Student: The target is single-stranded DNA-binding protein from Mycoplasmatota: MLNQVTLIGRLTHDPFVKTTEDGKKVSDIQIAVQRAFKNMDGLYETDFVSCSLWQGSAEIIENYCKKGSMVAIRGRLQTKRVELASNKTISVIELVGERVIHLSSTFKNAPSCPEEDA

The starting design is a 66-residue minibinder: QNYEETARAFEEIVREYARQGRHVLEALLNMVEEEVEMLKKAGASPRAIRHMERLRDIVRKYLAQQ

Computed backbone of the complex, before any changes:
């Protein structure tokens, strides 16, 4: 039952939110997560982590985030089978985001207020 | 997003990172300091800059305790 991950990183692309057939919102994102230690060249390496966000978390990403936005994700790991074109299947690990915290967005402004003509 | 709730949640995460050692906090500080500079260069609102500076100061606080 213990299955918890916490990451801090940046979105690699503008988020895209879609609606499933049963009406649920989902966004599949990728987060660039810098390692906390330097390599031999004195540089921080980066891991690119796929994450699925659902419903309210997908709405937060859509409303507040874009490529380069800094976020914290709390979620759980799960496995997913992926079929390759050659009739092979592989098992991959994915992160399901349970809480999204928007830390910063240098490229996303608050929407302009449309109520100025009132 | 409520900036106060964000700062509190971030501090909980920083506290966890502090238990992993000084080098983890140094890496986090570098990332947050880069974000402060990017916000300033992009002409972000003063409120957004101050918020990010608050997050930077949280990391600095825990780093100073190492």
């Amino acid at each position: 039952m213990l299955n918890q991950v916490t990451l801090i990183g940046r979105l690699t692309h503008d988020p895209f939110v879609k609606t499933t057939e049963d009406g649920k919102k989902v966004s599949d994102i990728q987060i660039a997560v810098q390692r906390a230690f330097k390599n031999m060249d004195g540089l921080y390496e980066t891991d690119f982590v796929s994450c699925s966000l659902w419903q309210g978390s997908a709405e937060i990403i859509e409303n507040y985030c874009k490529k380069g936005s800094m976020v914290a994700i709390r979620g759980r790991l799960q496995t997913k089978r992926v079929e390759l074109a050659s009739n092979k299947t592989i098992s991959v690990i994915e992160l399901v985001g349970e809480r999204v915290i928007h830390l910063s967005s240098t490229f996303k402004n608050a929407p302009s207020c449309p109520e100025e003509d009132a | 997003q409520n900036y106060e709730e964000t700062a509190r949640a971030f501090e909980e995460i920083v506290r966890e990172y502090a238990r992993q050692g000084r080098h983890v906090l140094e890496a986090l500080l570098n990332m947050v300091e880069e974000e402060v500079e990017m916000l300033k260069k992009a002409g972000a609102s003063p409120r957004a800059i101050r918020h990010m500076e608050r997050l930077r100061d949280i990391v600095r606080k825990y780093l100073a305790q190492q």

Where do they meet?

Tutor: The binder's helices lie across target strands bearing Thr6 and the hydrophobic Ile8, Met70, Ile101 and Leu103, along with the positively charged Arg10, Arg74 and Arg99. Every structure and binding outcome here is computed, with nothing measured. Each trial makes swaps in the baseline, the best binder so far.

Student: The first trial is Thr6Ile/Ala9Glu, in helix 1. The binder's Thr6 grazes target Ile101, His102 and Leu103, and Ala9 rests on Ile101.

Tutor: This is expected to be a stronger binder, and becomes the baseline. The pose shifts: Ile6 packs against all three, while Glu9 keeps Ile101 and forms a salt bridge with target Arg99. Binder His51 also gains a hydrogen bond to Leu103's backbone. Better hydrophobic packing and charge pairing may both contribute.

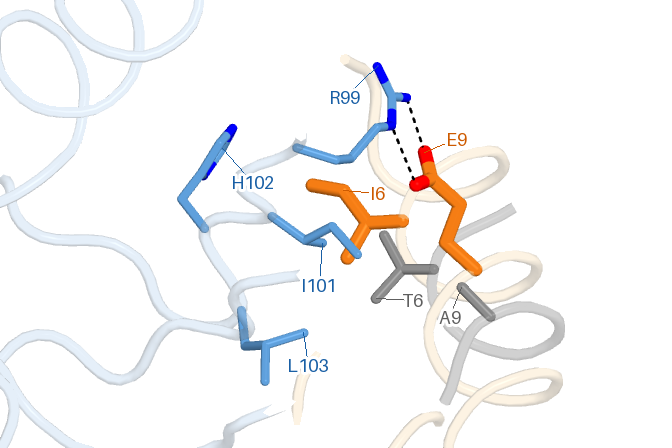
Thr6Ile/Ala9Glu, with old side chains gray, new ones orange, and target Arg99, Ile101, His102 and Leu103 blue. In every panel, a dashed line is a polar contact in that particular model; only those that persist from model to model count as bonds in the text.

Student: What about Glu9Trp/Ile13Trp/Glu35Ser? Glu9 pairs with target Arg99, Ile13 touches target Thr6 and Arg74, and Glu35, in helix 2, pairs with target Arg10.

Tutor: A far weaker binder is expected. No reliable pose emerges, so contacts cannot explain it, though crowding and lost charge pairs are plausible.

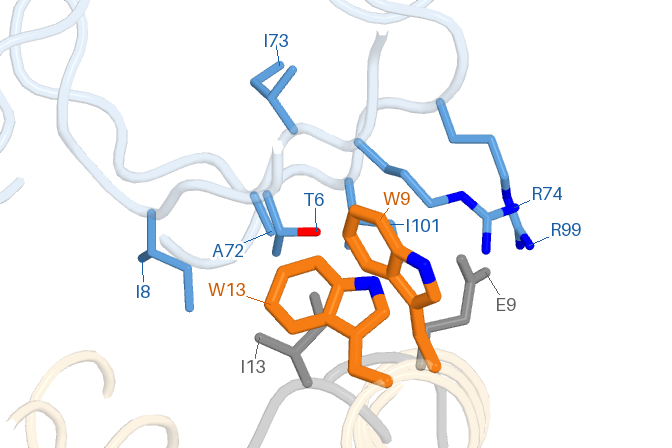
Ile13Trp and Glu9Trp near target Thr6, Ile8, Arg74, Arg99 and Ile101.

Student: And Glu9Trp/Glu12Arg? Glu9 has its salt bridge, while Glu12 only brushes target Arg74.

Tutor: This too is expected to bind far more weakly. Trp9 lies against target Ala72 and Ile101, and Arg12 finds no lasting partner. Losing the bridge and adding positive charge near arginines probably outweigh the packing.

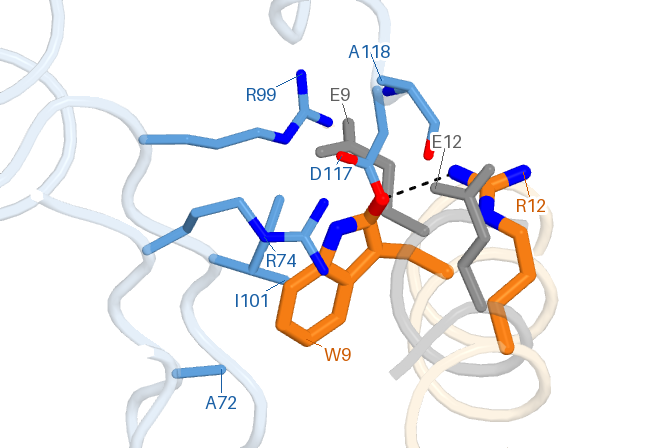
Glu9Trp/Glu12Arg with target Ala72, Arg74, Arg99 and Ile101.

Student: Tyr3Asp/Gln20Glu/Asn30His changes residues with no steady hold on the target.

Tutor: Predicted binding is about the same, so the baseline stays. The replacements make no steady contact either, which likely explains it.

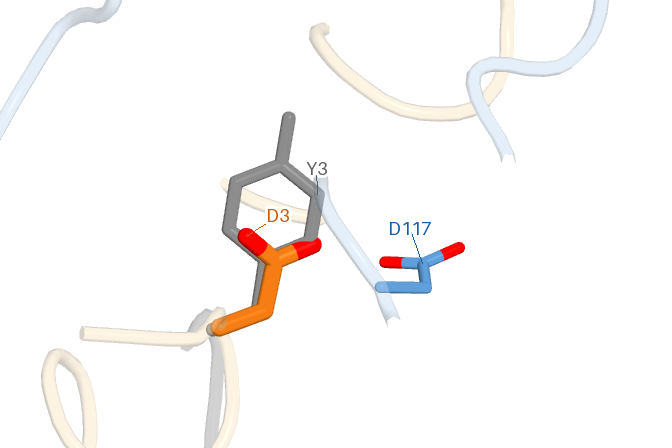
Tyr3Asp with target Asp117.

Student: In Tyr3Phe/Glu5Tyr/Glu12Ser, only Glu12 starts with even a faint contact, to target Arg74.

Tutor: The expected strength is essentially unchanged. Ser12 hydrogen-bonds to Arg74 and Tyr5 skims target Arg99, but binder Ile6 and His51 let go of target Leu103. Gains and losses may cancel.

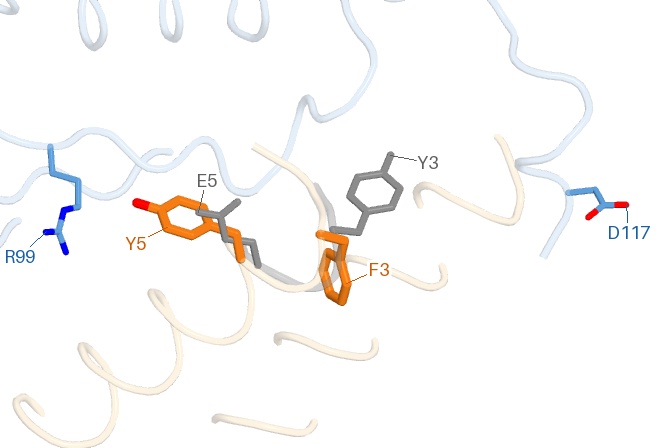
Tyr3Phe and Glu5Tyr with target Arg99 and Asp117.

Student: How does Phe10Leu/Glu35Phe fare? Phe10 sits on target Leu103; Glu35 bridges to target Arg10, touches Met70 and hydrogen-bonds to Ser104.

Tutor: It comes out about level in predicted binding and is not kept. Leu10 reaches target Ile101 and Leu103, and Phe35 packs against the glutamate's former partners. That packing may make up for the lost polar bonds.

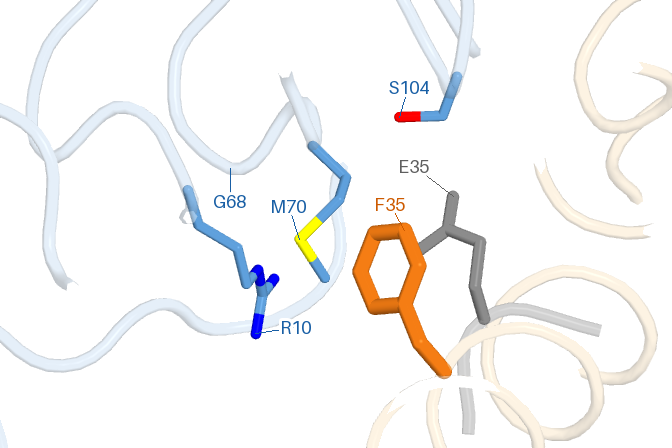
Glu35Phe among target Arg10, Gly68, Met70 and Ser104.

Student: Next is Ile13Leu/Ser45Trp/Leu55Pro. Ile13 meets target Thr6 and Arg74, loop residue Ser45 has no steady partner, and Leu55, in helix 3, meets target Leu103.

Tutor: The prediction is a much weaker binder. Leu13 holds only Thr6, Trp45 stays unengaged, and Pro55 still touches Leu103. Proline lacks the backbone hydrogen a helix needs and may destabilize helix 3, though its effect is not isolated.

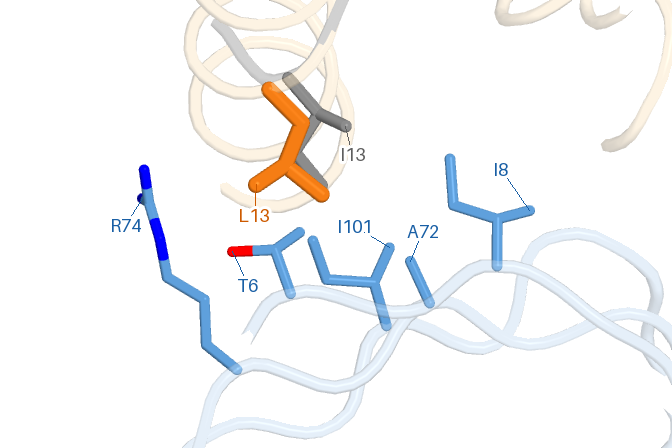
Ile13Leu with target Thr6, Ile8, Ala72, Arg74 and Ile101.

Student: Gln1Lys/Ile13Leu repeats one of those swaps. Gln1 hydrogen-bonds to target His102 and the backbone of Val100.

Tutor: It is expected to be a weaker binder. Lys1 loses those bonds, and both new residues merely graze the target. Leucine's different branching may fit poorly, but either swap could be responsible.

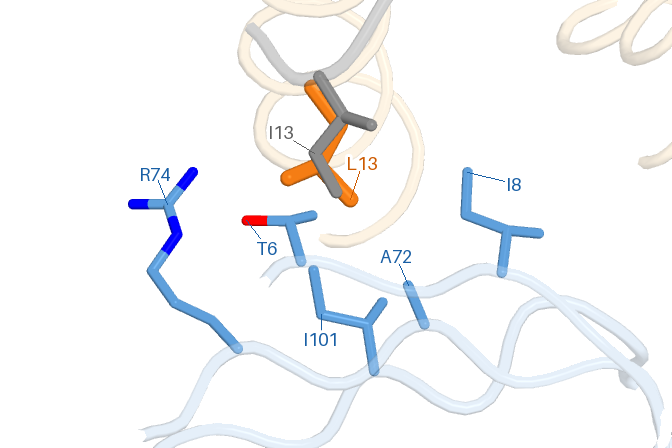
Ile13Leu beside target Thr6, Ala72, Arg74 and Ile101.

Student: What of Ile6Gln/Leu28Met? Ile6 covers target Ile101, His102 and Leu103, and Leu28, in helix 2, rests on target Ile8.

Tutor: Expected binding is far weaker. Gln6 hydrogen-bonds to His102 but leaves Leu103, Met28 hardly reaches Ile8, and binder His51 loses its backbone bond. A new polar bond seems poor compensation for loosened hydrophobic packing.

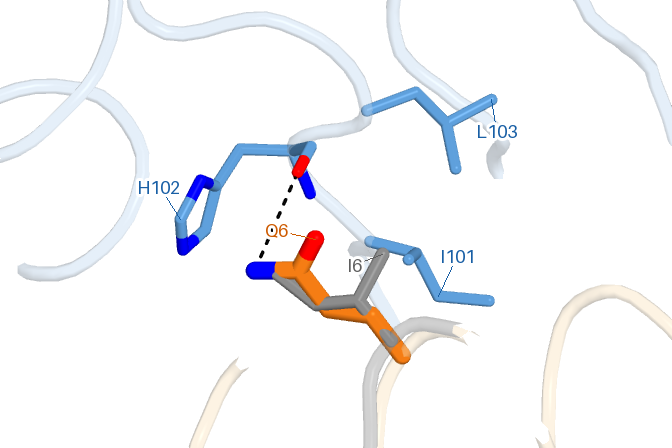
Ile6Gln against target Ile101, His102 and Leu103.

Student: Glu16Gln/Glu35Tyr replaces the salt-bridge partners of target Arg74 and Arg10, respectively.

Tutor: Neither a stronger nor a weaker binder is expected, and the baseline stands. Gln16 disengages, while Tyr35 packs against target Arg10, Met70 and Ser104, hydrogen-bonding to Ser104 and Gly68's backbone. Those contacts may offset the missing bridges.

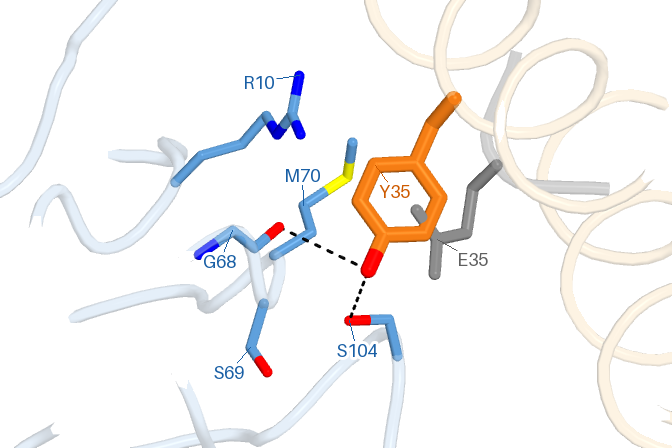
Glu35Tyr with target Arg10, Gly68, Met70 and Ser104.

Student: And Ile13Thr/Ala27Phe? Ile13 lies on target Thr6 and Arg74, and Ala27 on Ala36 in a target loop.

Tutor: That pair is expected to give a weaker binder. Thr13 hydrogen-bonds to Arg74, and Phe27 spreads over target Gln34, Arg35, Ala36 and Tyr44. However, some contacts with target Ile8 and Leu103 disappear, suggesting that packing on the strands matters more than the added reach.

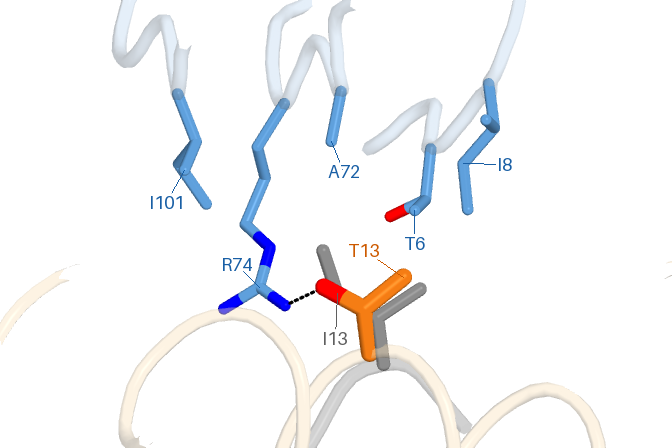
Ile13Thr near target Thr6, Ile8 and Arg74.

Student: Then comes Glu35Asp/Met38Ala/Met52Ile. Glu35 pairs with target Arg10, which Met38 brushes, and Met52 contacts target Met70 and Ser104.

Tutor: A stronger binder is expected, and all three swaps enter the baseline. The shorter Asp35 preserves the glutamate's contacts, Ala38 makes none that last, and Ile52 touches only lightly. Binder Met31 now engages Arg10, and binder Phe10 reaches target Ile8. Shorter side chains may let the helices settle closer.

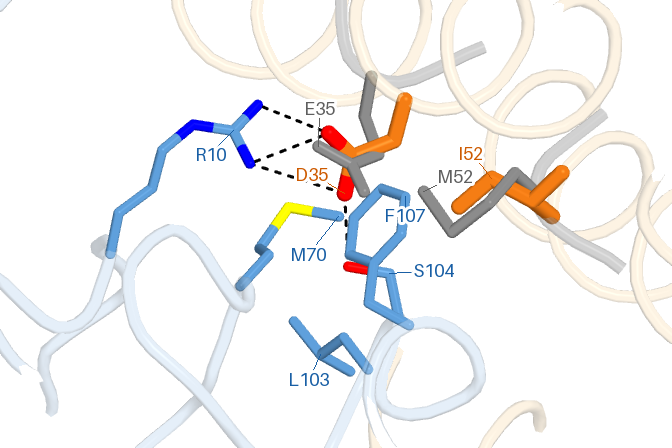
Glu35Asp and Met52Ile with target Arg10, Met70 and Ser104.

Student: What does Glu12Lys/His51Ile do? Glu12 skims target Arg74, and His51, in helix 3, bonds to target Leu103's backbone.

Tutor: It makes for a far weaker predicted binder. Lys12 still skims Arg74, now with a like charge, and Ile51 loses contact, its side chain unable to hydrogen-bond. Both could hurt.

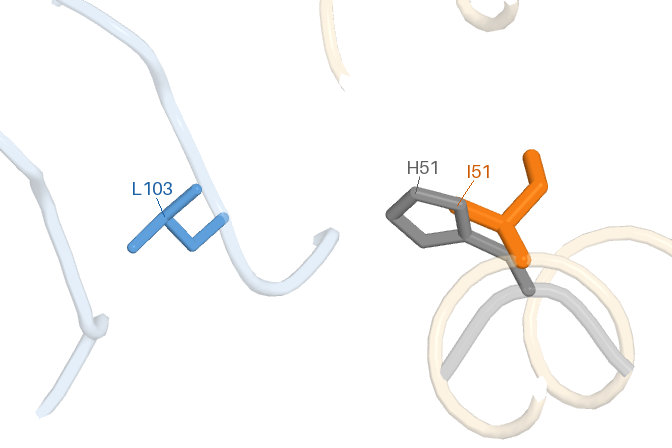
His51Ile with target Leu103.

Student: In Glu9Lys/Ala42Pro, Glu9 starts against target Arg99 and Ile101, while Ala42 has no stable contact.

Tutor: This one is expected to bind more weakly. Lys9 retains Ile101 but loses the salt bridge, and Pro42 gains nothing. Charge reversal is a likely cause, though proline may also disturb helix 2.

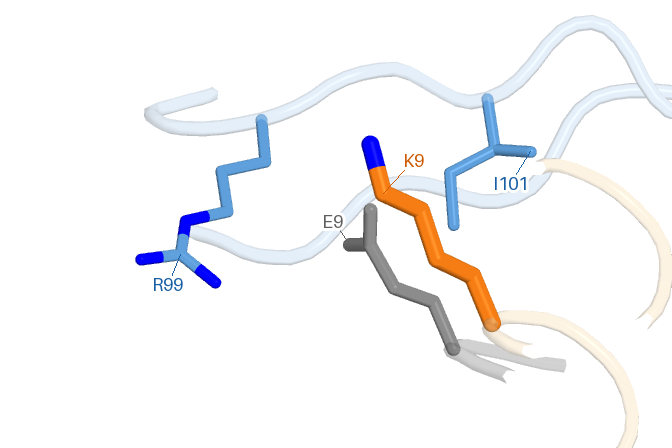
Glu9Lys beside target Arg99 and Ile101.

Student: How about Leu28Asn/Val32Leu? These helix 2 residues rest on target Ile8 and Met70, respectively.

Tutor: A much weaker binder is the expectation. Leu32 keeps Met70, but Asn28 scarcely meets Ile8. Together with the earlier methionine swap, this suggests that leucine's fit matters at 28, although neither trial changes it alone.

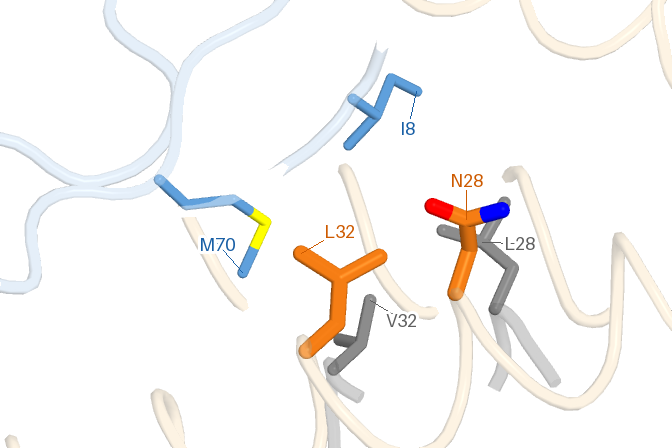
Leu28Asn/Val32Leu against target Ile8 and Met70.

Student: And Glu12Gln/Ile13Glu/His23Met? Glu12 grazes target Arg74, Ile13 now covers target Thr6 and Ile8, and His23 touches target Ala36.

Tutor: Predicted binding is far weaker, with a pose too uncertain to read contacts from. Burying a charge beside hydrophobic Ile8 is one possible cause.

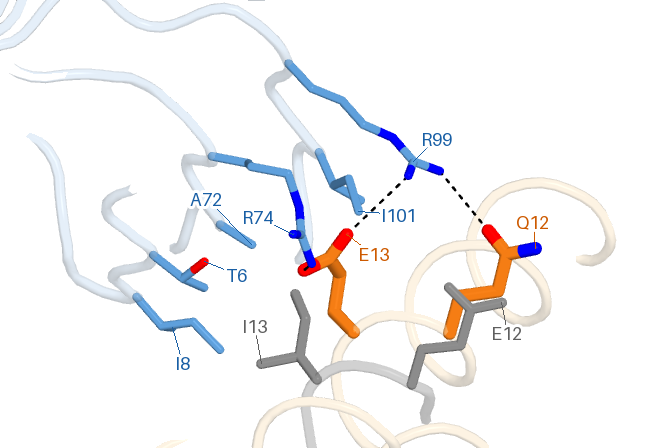
Ile13Glu and Glu12Gln near target Thr6, Ile8 and Arg74.

Student: What happens with Tyr17Phe/Leu39Tyr? Tyr17 touches target Thr6 and hydrogen-bonds to its backbone; Leu39 currently has no steady partner.

Tutor: The result is expected to be a stronger binder and becomes the baseline. Phe17 gives up the hydrogen bond but packs against target Thr6 and Ile8. Tyr39 reaches target Ser104 and Phe107 and bonds to Ser105's backbone. A nonpolar ring may suit Ile8 while the tyrosine secures the target loop, but their contributions are not separated.

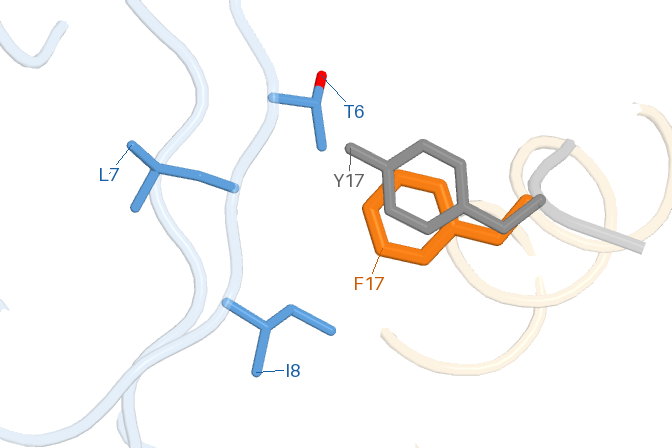
Tyr17Phe with target Thr6, Leu7 and Ile8.

Student: Phe10Arg/Phe17Ala changes the binder's ring on target Leu103 and its ring on target Thr6 and Ile8.

Tutor: It is expected to be a weaker binder. The pose moves: the binder's Arg10 bonds to Leu103's backbone, Ala17 loses contact, and Gln1 loses its hydrogen bonds. The new contacts apparently cannot replace the aromatic packing.

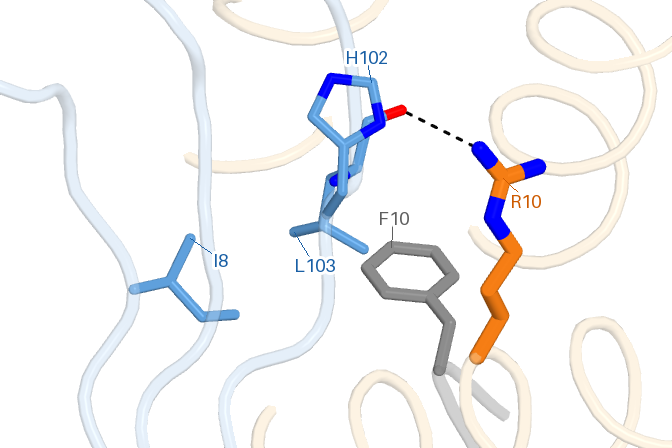
Phe10Arg near target Ile8, His102 and Leu103.

Student: Which design is best overall?

Tutor: The one carrying Thr6Ile/Ala9Glu/Tyr17Phe/Glu35Asp/Met38Ala/Leu39Tyr/Met52Ile. It has a confidently predicted interface and is expected to be a far stronger binder than the start: QNYEEIAREFEEIVREFARQGRHVLEALLNMVEEDVEAYKKAGASPRAIRHIERLRDIVRKYLAQQ

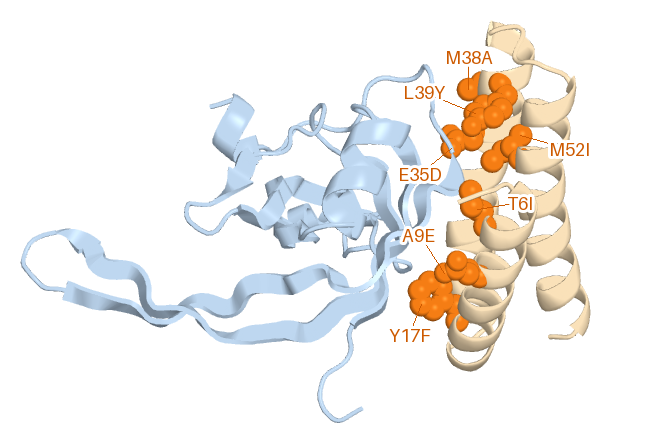
The final complex, with the target pale blue, the binder pale orange, and side chains that differ from the start as orange spheres.

Student: So what does this target want from a binder?

Tutor: The predictions favor well-fitted hydrophobic side chains over its strands: binder Ile6, Phe10 and Leu55 around target Leu103, binder Ile13, Phe17 and Leu28 around target Ile8, and binder Met31 and Val32 on target Met70.

Around that patch, they favor acids facing arginines, especially binder Glu9 opposite target Arg99. Binder Asp35 pairs with target Arg10, although aromatic residues also appear tolerated at 35. The binder's Gln1, Tyr39 and His51 supply hydrogen bonds to the target backbone.

They disfavor polar replacements in the hydrophobic patch, positive charge at binder positions 9 and 12, proline within helices, and every tried replacement of Ile13. Since the swaps come in groups, these preferences for individual positions remain inferences.